The target is ribonuclease VapC from a Candidatus Bathyarchaeota archaeon.

Target sequence: MQTVILDSNILVKLVANEPGSDEVRKHIEALLEGGSDLYTVDLALLEALNALWKHAKLSGDLDESEALNASEDLIQIYTRLNILESKMLYREVLELALSLNITVYDALYIAATRKLGAKLYTADRRLRDIASRYVIMLET

Starting binder sequence: MSDEERNRALARAARELRRALERNRRAVERLGKESPEVKAGYIRLLAALISVRSKAPRGSDNFAEFERLLAEARALMSQ

Co-folded model of the target and the binder:
């Protein structure tokens, strides 16, 4: 009975073909097989959509149709996750951002993880380095 | 692994995932879309389908079958 917060880059790796996508899919399968509760934050949807946009418009490894198809997979997965809304965390988010001198965006993931006594799953080394001092990271 | 071996493995995966889709359909009917068991099973189904599609050559029969399975899976939770 483990609770895991997914960063937006994990959602992108589930629906796009990026370095590490196979490993993320295997980890998510193992977590669900083990009965873990999977959460994310409301911001993660927009962050993941922006990543798909970058794949189509900046790197060009997806065409527009492929990016839209990936967004359909994304929304189906996202709506089956448990979602913490930033409005329910706003005070702790700002307090953490101010006290730790980090962005509110990073603080949102940290606050969500702390609220649930969860583990944080991210493929972003910068966020991992910051967050590991304050929350438990999912070991992979 | 040769291309032929990969194609056969993907074809087997397609048959297994079609059976998994049907199990998920029955779970939706039995437990409802909001059941945690159904939601977890659905994420597992989608993640698996996306994974095998990423391994199938575009334009192949396997790729087309995985695209159909994904469309059916998306429709499953719309009801």
């Amino acid at each position: 009975m483990q609770t895991v917060i997914l960063d937006s880059n994990i959602l992108v790796k589930l629906v796009a073909n990026e370095p590490g996508s196979d490993e993320v899919r295997k980890h998510i399968e193992a977590l669900l097989e083990g009965g873990s509760d999977l959460y994310t934050v409301d911001l993660a949807l927009l962050e993941a959509l922006n990543a798909l946009w970058k794949h189509a418009k900046l790197s060009g490894d997806l065409d527009e149709s492929e990016a839209l198809n990936a967004s359909e997979d994304l929304i189906q997965i996202y709506t089956r996750l448990n979602i913490l809304e930033s409005k329910m965390l706003y005070r702790e988010v700002l307090e953490l951002a101010l006290s730790l001198n980090i962005t509110v965006y990073d603080a949102l993931y940290i606050a969500a993880t702390r609220k649930l006594g969860a583990k944080l799953y991210t493929a972003d080394r910068r966020l991992r380095d910051i967050a590991s001092r304050y929350v438990i990271m999912l070991e992979t | 692994m040769s291309d032929e071996e990969r194609n056969r493995a993907l074809a087997r995966a397609a048959r297994e995932l079609r059976r998994a889709l049907e199990r998920n359909r029955r779970a939706v009917e039995r437990l409802g879309k909001e059941s945690p068991e159904v939601k977890a099973g659905y994420i597992r189904l989608l993640a698996a389908l996306i994974s095998v599609r990423s391994k199938a050559p575009r334009g192949s029969d396997n790729f087309a079958e995985f695209e159909r399975l994904l469309a059916e899976a998306r429709a499953l939770m719309s009801q």

All structures and effects here come from computation, not from experiment.

## Round 1: Tyr42

Tyr42, in the binder's second helix, hydrogen-bonds to target Gln76 and lies against it and Arg80. Which way does leucine in its place shift affinity?

Result: Upward, by prediction, and this design becomes the incumbent. Leu42 keeps only the Arg80 contact, while binder Met77 and Ser78 now reach Gln76. The smaller side chain may let the third helix settle closer.

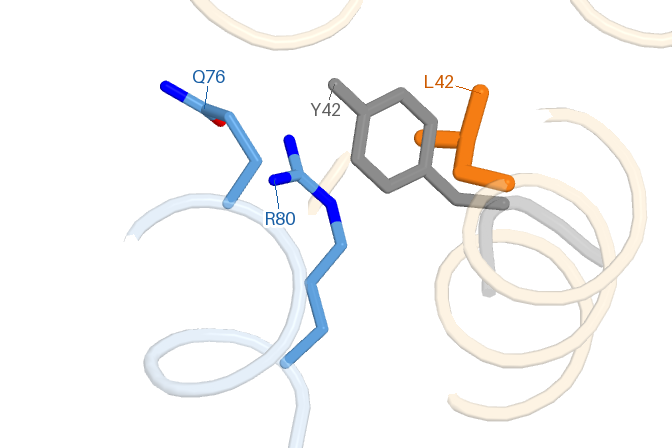
Leucine in place of Tyr42 near Gln76 and Arg80, with the old side chain gray, the new one orange and target residues blue. These views use one predicted model apiece and draw its polar contacts as dashes; a bond that most other predictions lack is treated as absent in the text.

## Round 2: Ser54, Arg58 and Met77

Binder Ser54 grazes target Asn17 and Arg25, Arg58 pairs with Glu66 from a loop, and Met77 rests on Gln76 and Arg80. Are histidine, lysine and glutamine in their respective places favourable for binding?

Result: Unfavourable in the model. His54 meets Asn17, Lys58 keeps the salt bridge, and Gln77 hydrogen-bonds to target Thr79 but loses methionine's backbone bond to Arg80. No single change can be blamed.

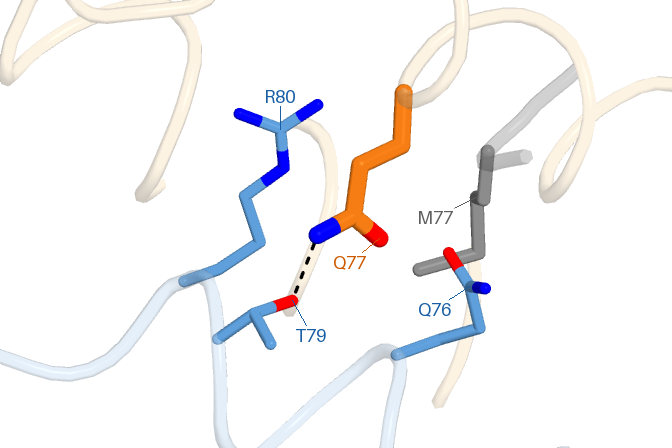
Glutamine in place of Met77, with target Gln76, Thr79 and Arg80.

## Round 3: Lys39

Lys39, in the binder's second helix, leans on target Arg80. Does arginine in its place make the binder less effective?

Result: Yes, it is predicted to. Arg39 adds hydrogen bonds to target Asn82 and the backbone of Arg80 and Leu81. However, binder Lys33 now sits near Arg80, and crowded positive charge may outweigh those bonds.

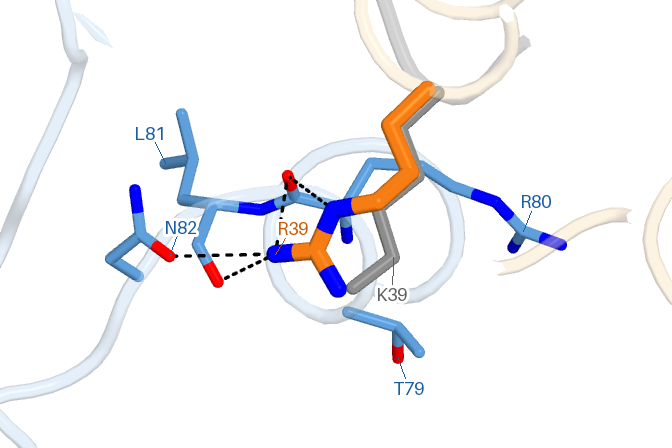
Arginine in place of Lys39, with target Thr79, Arg80, Leu81 and Asn82.

## Round 4: Ser51

Ser51, also in the second helix, only brushes target Asp22 and Arg25. Is threonine in its place likely to strengthen binding?

Result: No, it is probably neutral, and the incumbent stays. Thr51 hydrogen-bonds to Arg25, but binder Arg44 loses its salt bridge to Glu29, perhaps cancelling the gain.

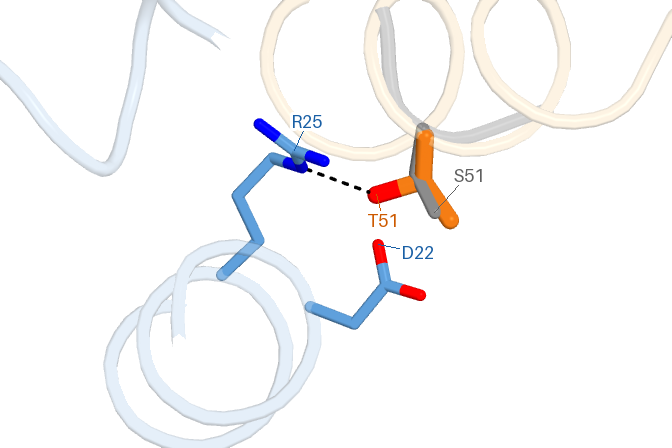
Threonine in place of Ser51, with target Asp22 and Arg25.

## Round 5: Asp3

Asp3, in the binder's first helix, has no lasting contact with the target. What does proline in its place do to affinity?

Result: Predicted affinity holds steady, and Asp3 stays. Pro3 is also off the interface, and proline is often tolerated at the start of a helix.

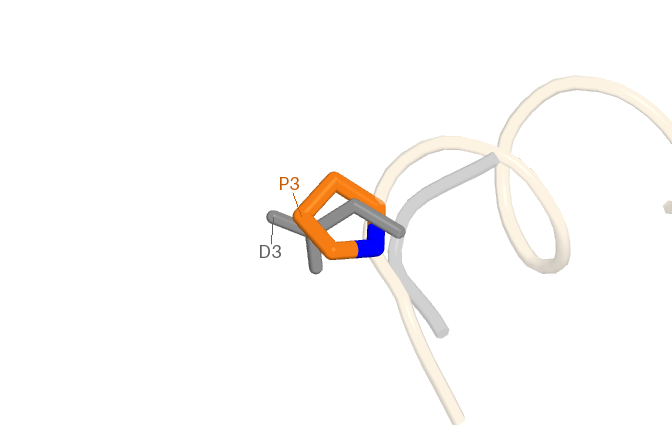
Proline in place of Asp3, with no target residue near enough to draw.

## Round 6: Ser51 again

In which direction does affinity move with glycine in place of binder Ser51, the serine that brushes target Asp22 and Arg25?

Result: It likely rises, and Gly51 joins Leu42 in the incumbent. Glycine merely grazes Arg25 and no new interaction appears, so the contacts do not explain the gain.

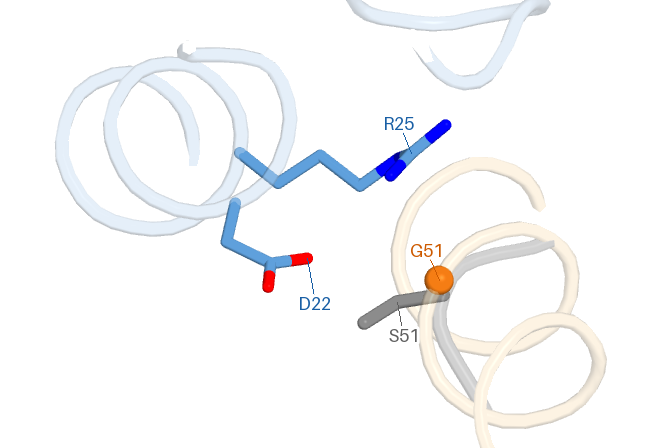
Glycine in place of Ser51, with target Asp22 and Arg25.

## Round 7: Ile50

Ile50, in the binder's second helix, lies against target Val15 and Asp73. Is valine in its place favourable or unfavourable?

Result: It looks neutral in the model, and isoleucine stays. The shorter Val50 keeps Val15 but loses Asp73. New contacts from binder Ala47 to Arg25 and Ser54 to Asn17 may compensate.

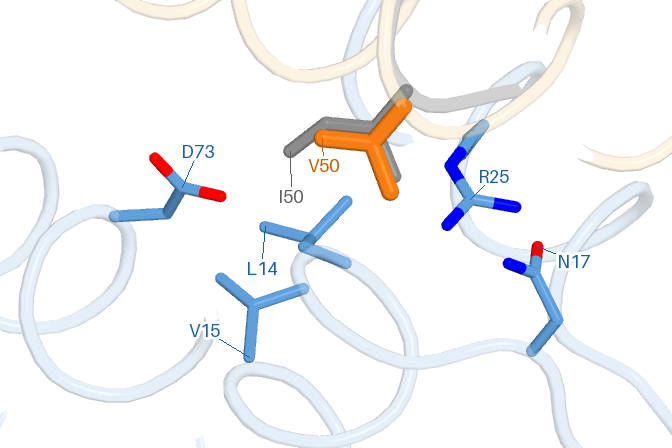
Valine in place of Ile50, with target Leu14, Val15, Asn17, Arg25 and Asp73.

## Round 8: Arg74

Arg74, in the binder's third helix, forms a salt bridge with target Asp73. Does lysine in its place leave the binder less effective?

Result: Yes, by prediction. Lys74 keeps the bridge, but binder Leu46 trades its Asp73 contact for Gln76. Charge alone seems insufficient, and arginine's longer reach and broad tip may matter.

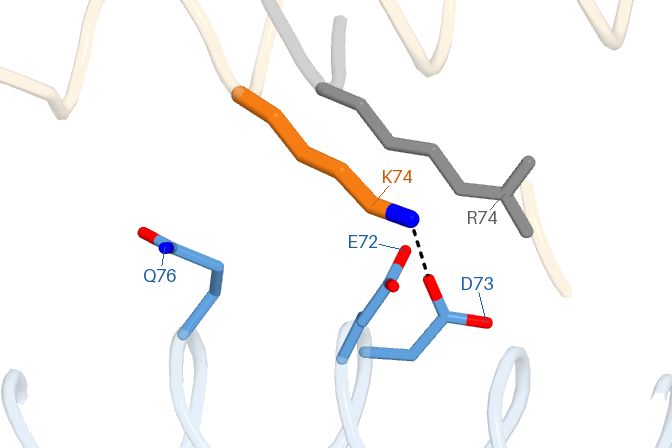
Lysine in place of Arg74, with target Glu72, Asp73 and Gln76.

## Round 9: Arg74 again

Is asparagine in place of binder Arg74, the partner of target Asp73, likely to strengthen binding?

Result: No, it probably weakens it. Short and uncharged, Asn74 touches Gln76 and forms no salt bridge. Binder Arg53 pairs with Asp73, as it also does in the lysine variant, but apparently cannot make up the loss.

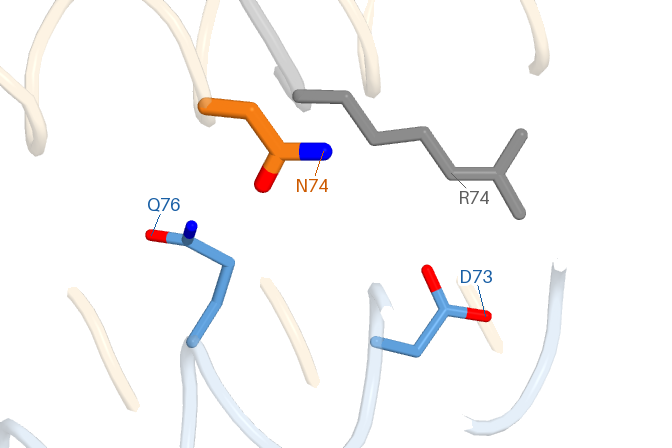
Asparagine in place of Arg74, with target Asp73 and Gln76.

## Round 10: Ile43

Ile43, in the binder's second helix, nestles among target Leu32, Ile77 and Arg80. What does phenylalanine in its place do to affinity?

Result: It lowers predicted affinity sharply. Phe43 additionally reaches target Ile28, Leu38 and Leu81, but binder Met77 loses its backbone bond to Arg80, and Leu46 leaves Asp73. The ring may be too bulky to fit without displacing its neighbours.

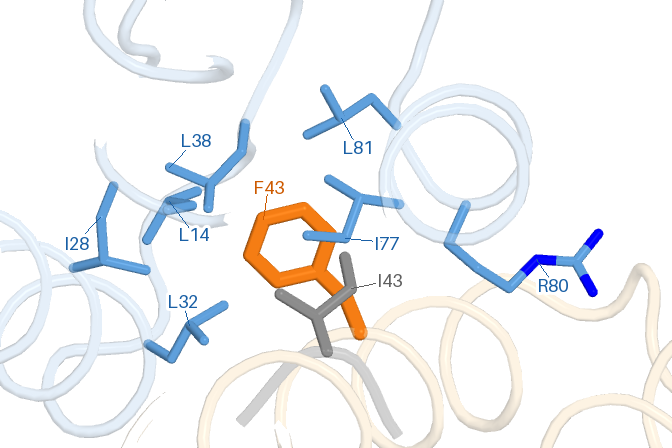
Phenylalanine in place of Ile43, with target Leu14, Ile28, Leu32, Leu38, Ile77, Arg80 and Leu81.

## Round 11: Asn7, Ala47 and Leu70

Binder Ala47, in the second helix, skims target Leu14 and Arg25, while Asn7 and Leu70 make no steady contact. Which way does affinity shift with serine in place of Asn7, leucine in place of Ala47 and isoleucine in place of Leu70?

Result: Upward in the model, and all three enter the incumbent. Leu47 fits against target Leu14, Ile28 and Glu29, Ile70 grazes Asp73, and Ser7 stays clear. Binder Arg44 lets go of Glu29, and Ile50 moves from Val15 to Arg25. Filling a hydrophobic hollow is a plausible reason for the gain, though Leu47 is never tested alone.

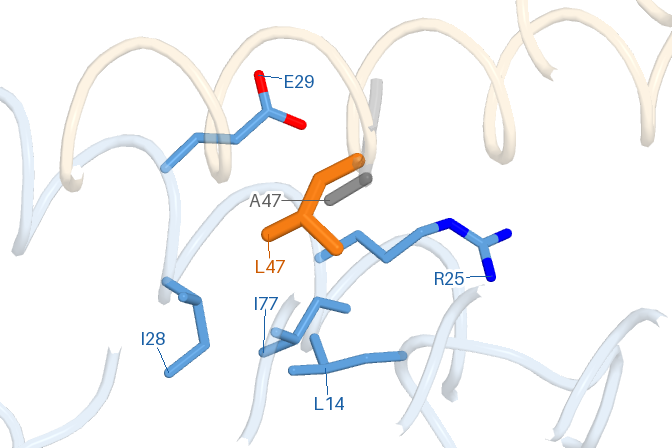
Leucine in place of Ala47, with target Leu14, Arg25, Ile28, Glu29 and Ile77.

## Round 12: Lys39 again

Binder Lys39 still leans on target Arg80. Is phenylalanine in its place favourable for binding?

Result: It is predicted to be strongly unfavourable. Phe39 touches Arg80, but binder Leu42 no longer does. Since arginine also fares worse, this spot may suit lysine's slender, flexible chain better than a broad, flat group.

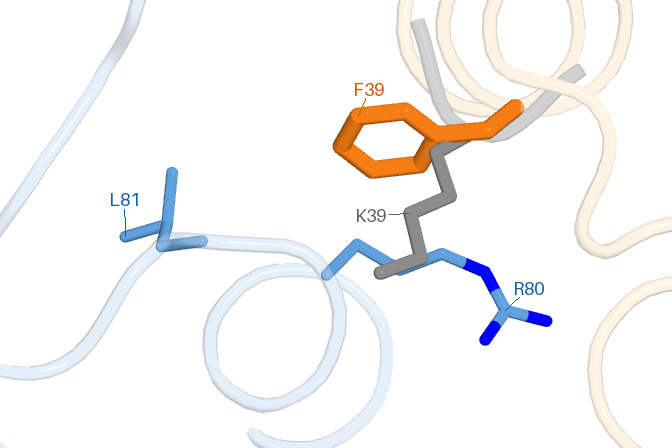
Phenylalanine in place of Lys39, with target Arg80 and Leu81.

## Round 13: Arg44, Ala48 and Ser54

Along the binder's second helix, Arg44 lies on target Leu32 and pairs with Glu33, Ala48 brushes Glu29, and Ser54 grazes Asn17, Asp22 and Arg25. Is the binder less effective with tyrosine in place of Arg44 and asparagine in place of both Ala48 and Ser54?

Result: Yes, far less, by prediction. Tyr44 touches Glu29 and hydrogen-bonds to Glu33, Asn48 still brushes Glu29, and Asn54 meets Asn17. The salt bridge is gone, and binder positions 40 and 44 both leave Leu32. These losses may be the cause, but the changes cannot be separated.

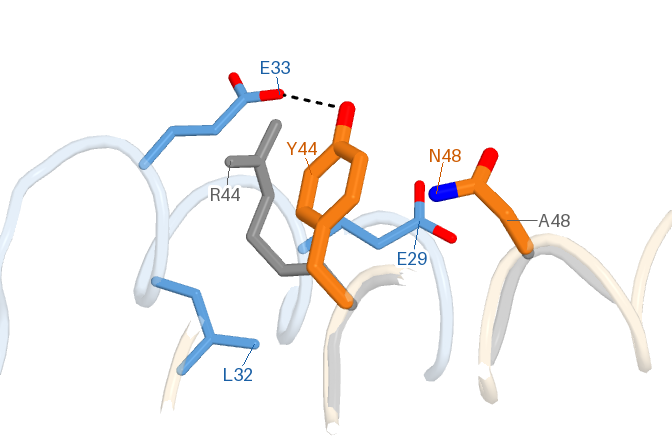
Tyrosine in place of Arg44 and asparagine in place of Ala48, with target Glu29, Leu32 and Glu33.

## Round 14: Leu47

Binder Leu47 sits against target Leu14, Ile28 and Glu29. Is tryptophan in its place likely to strengthen binding?

Result: No, it probably weakens it greatly. The model finds no reliable placement, so there are no contacts to interpret. The large ring system may simply overfill the hollow.

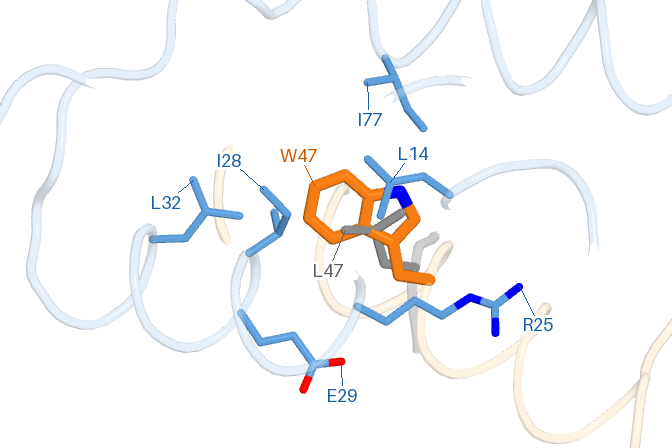
Tryptophan in place of Leu47, with target Leu14, Arg25, Ile28, Glu29, Leu32 and Ile77.

## Round 15: Leu47, Ile50 and Ser54

Binder Leu47 meets target Leu14, Ile28 and Glu29, Ile50 lies against Arg25 and Asp73, and Ser54 grazes the area around Asn17. What do glutamine, tyrosine and asparagine in their respective places do to affinity?

Result: Computed affinity falls steeply. Gln47 gives up leucine's contacts to hydrogen-bond with Arg25, Tyr50 reaches Val15, Ile77 and the Asp73 backbone, and Asn54 makes only light contact. Polar bonds may be poor replacements for hydrophobic packing here, though any of the changes could contribute.

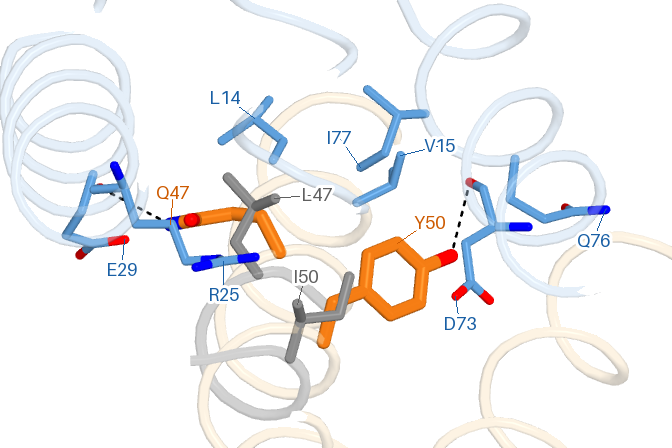
Tyrosine in place of Ile50 and glutamine in place of Leu47, with target Leu14, Val15, Arg25, Glu29, Asp73, Gln76 and Ile77.

## Round 16: Leu46

Leu46, in the binder's second helix, rests on target Asp73 and Ile77. Which way does serine in its place move affinity?

Result: Downward, by prediction. Ser46 makes no lasting contact, probably leaving a gap over Ile77. Binder Arg53 again pairs with Asp73, without rescuing the design.

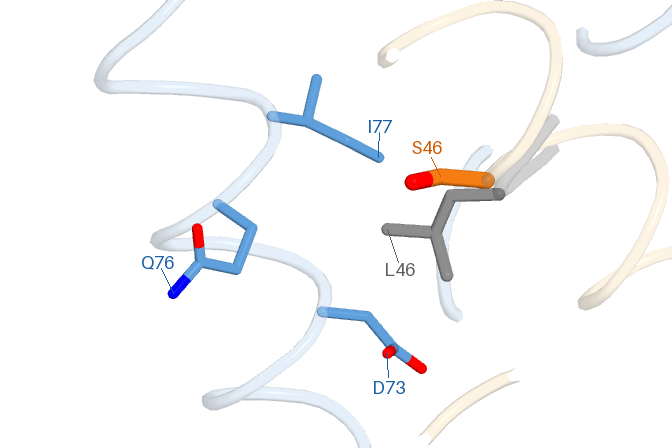
Serine in place of Leu46, with target Asp73, Gln76 and Ile77.

## What this target wants

The best design is the incumbent from round 11, carrying Ser7, Leu42, Leu47, Gly51 and Ile70. It is predicted to bind far better than the starting design, with a confidently modelled interface.

Final binder sequence: MSDEERSRALARAARELRRALERNRRAVERLGKESPEVKAGLIRLLLALIGVRSKAPRGSDNFAEFERLIAEARALMSQ

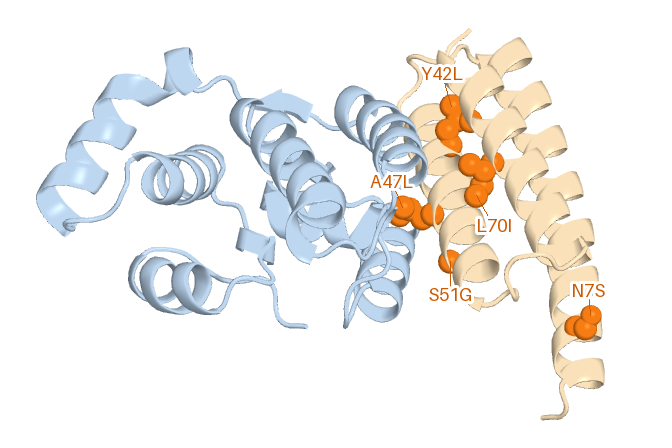
The final complex, with the target pale blue, the binder pale orange and side chains that differ from the start as orange spheres.

The predictions favor medium-sized aliphatic side chains along the binder's second helix. Leu42, Ile43, Leu46 and Leu47 together cover target Leu14, Ile28, Leu32, Ile77 and Arg80. Position 50 accepts isoleucine or valine, and glycine does best of the residues tried at 51.

Around this core, the favored design sets arginines against the target's acidic residues: Arg74 with Asp73, Arg44 with Glu33 and Arg58 with Glu66. Only Arg74 is tested alone, and neither lysine nor asparagine matches it. Binder Lys39 and Met77 lie against target Arg80, and Ser78 hydrogen-bonds to Gln76.

The predictions argue against aromatic rings at binder positions 39, 42, 43 and 47, arginine at 39 and a small polar residue at 46. Extra hydrogen bonds or salt bridges do not by themselves improve predicted binding, and a snug fit appears to matter more.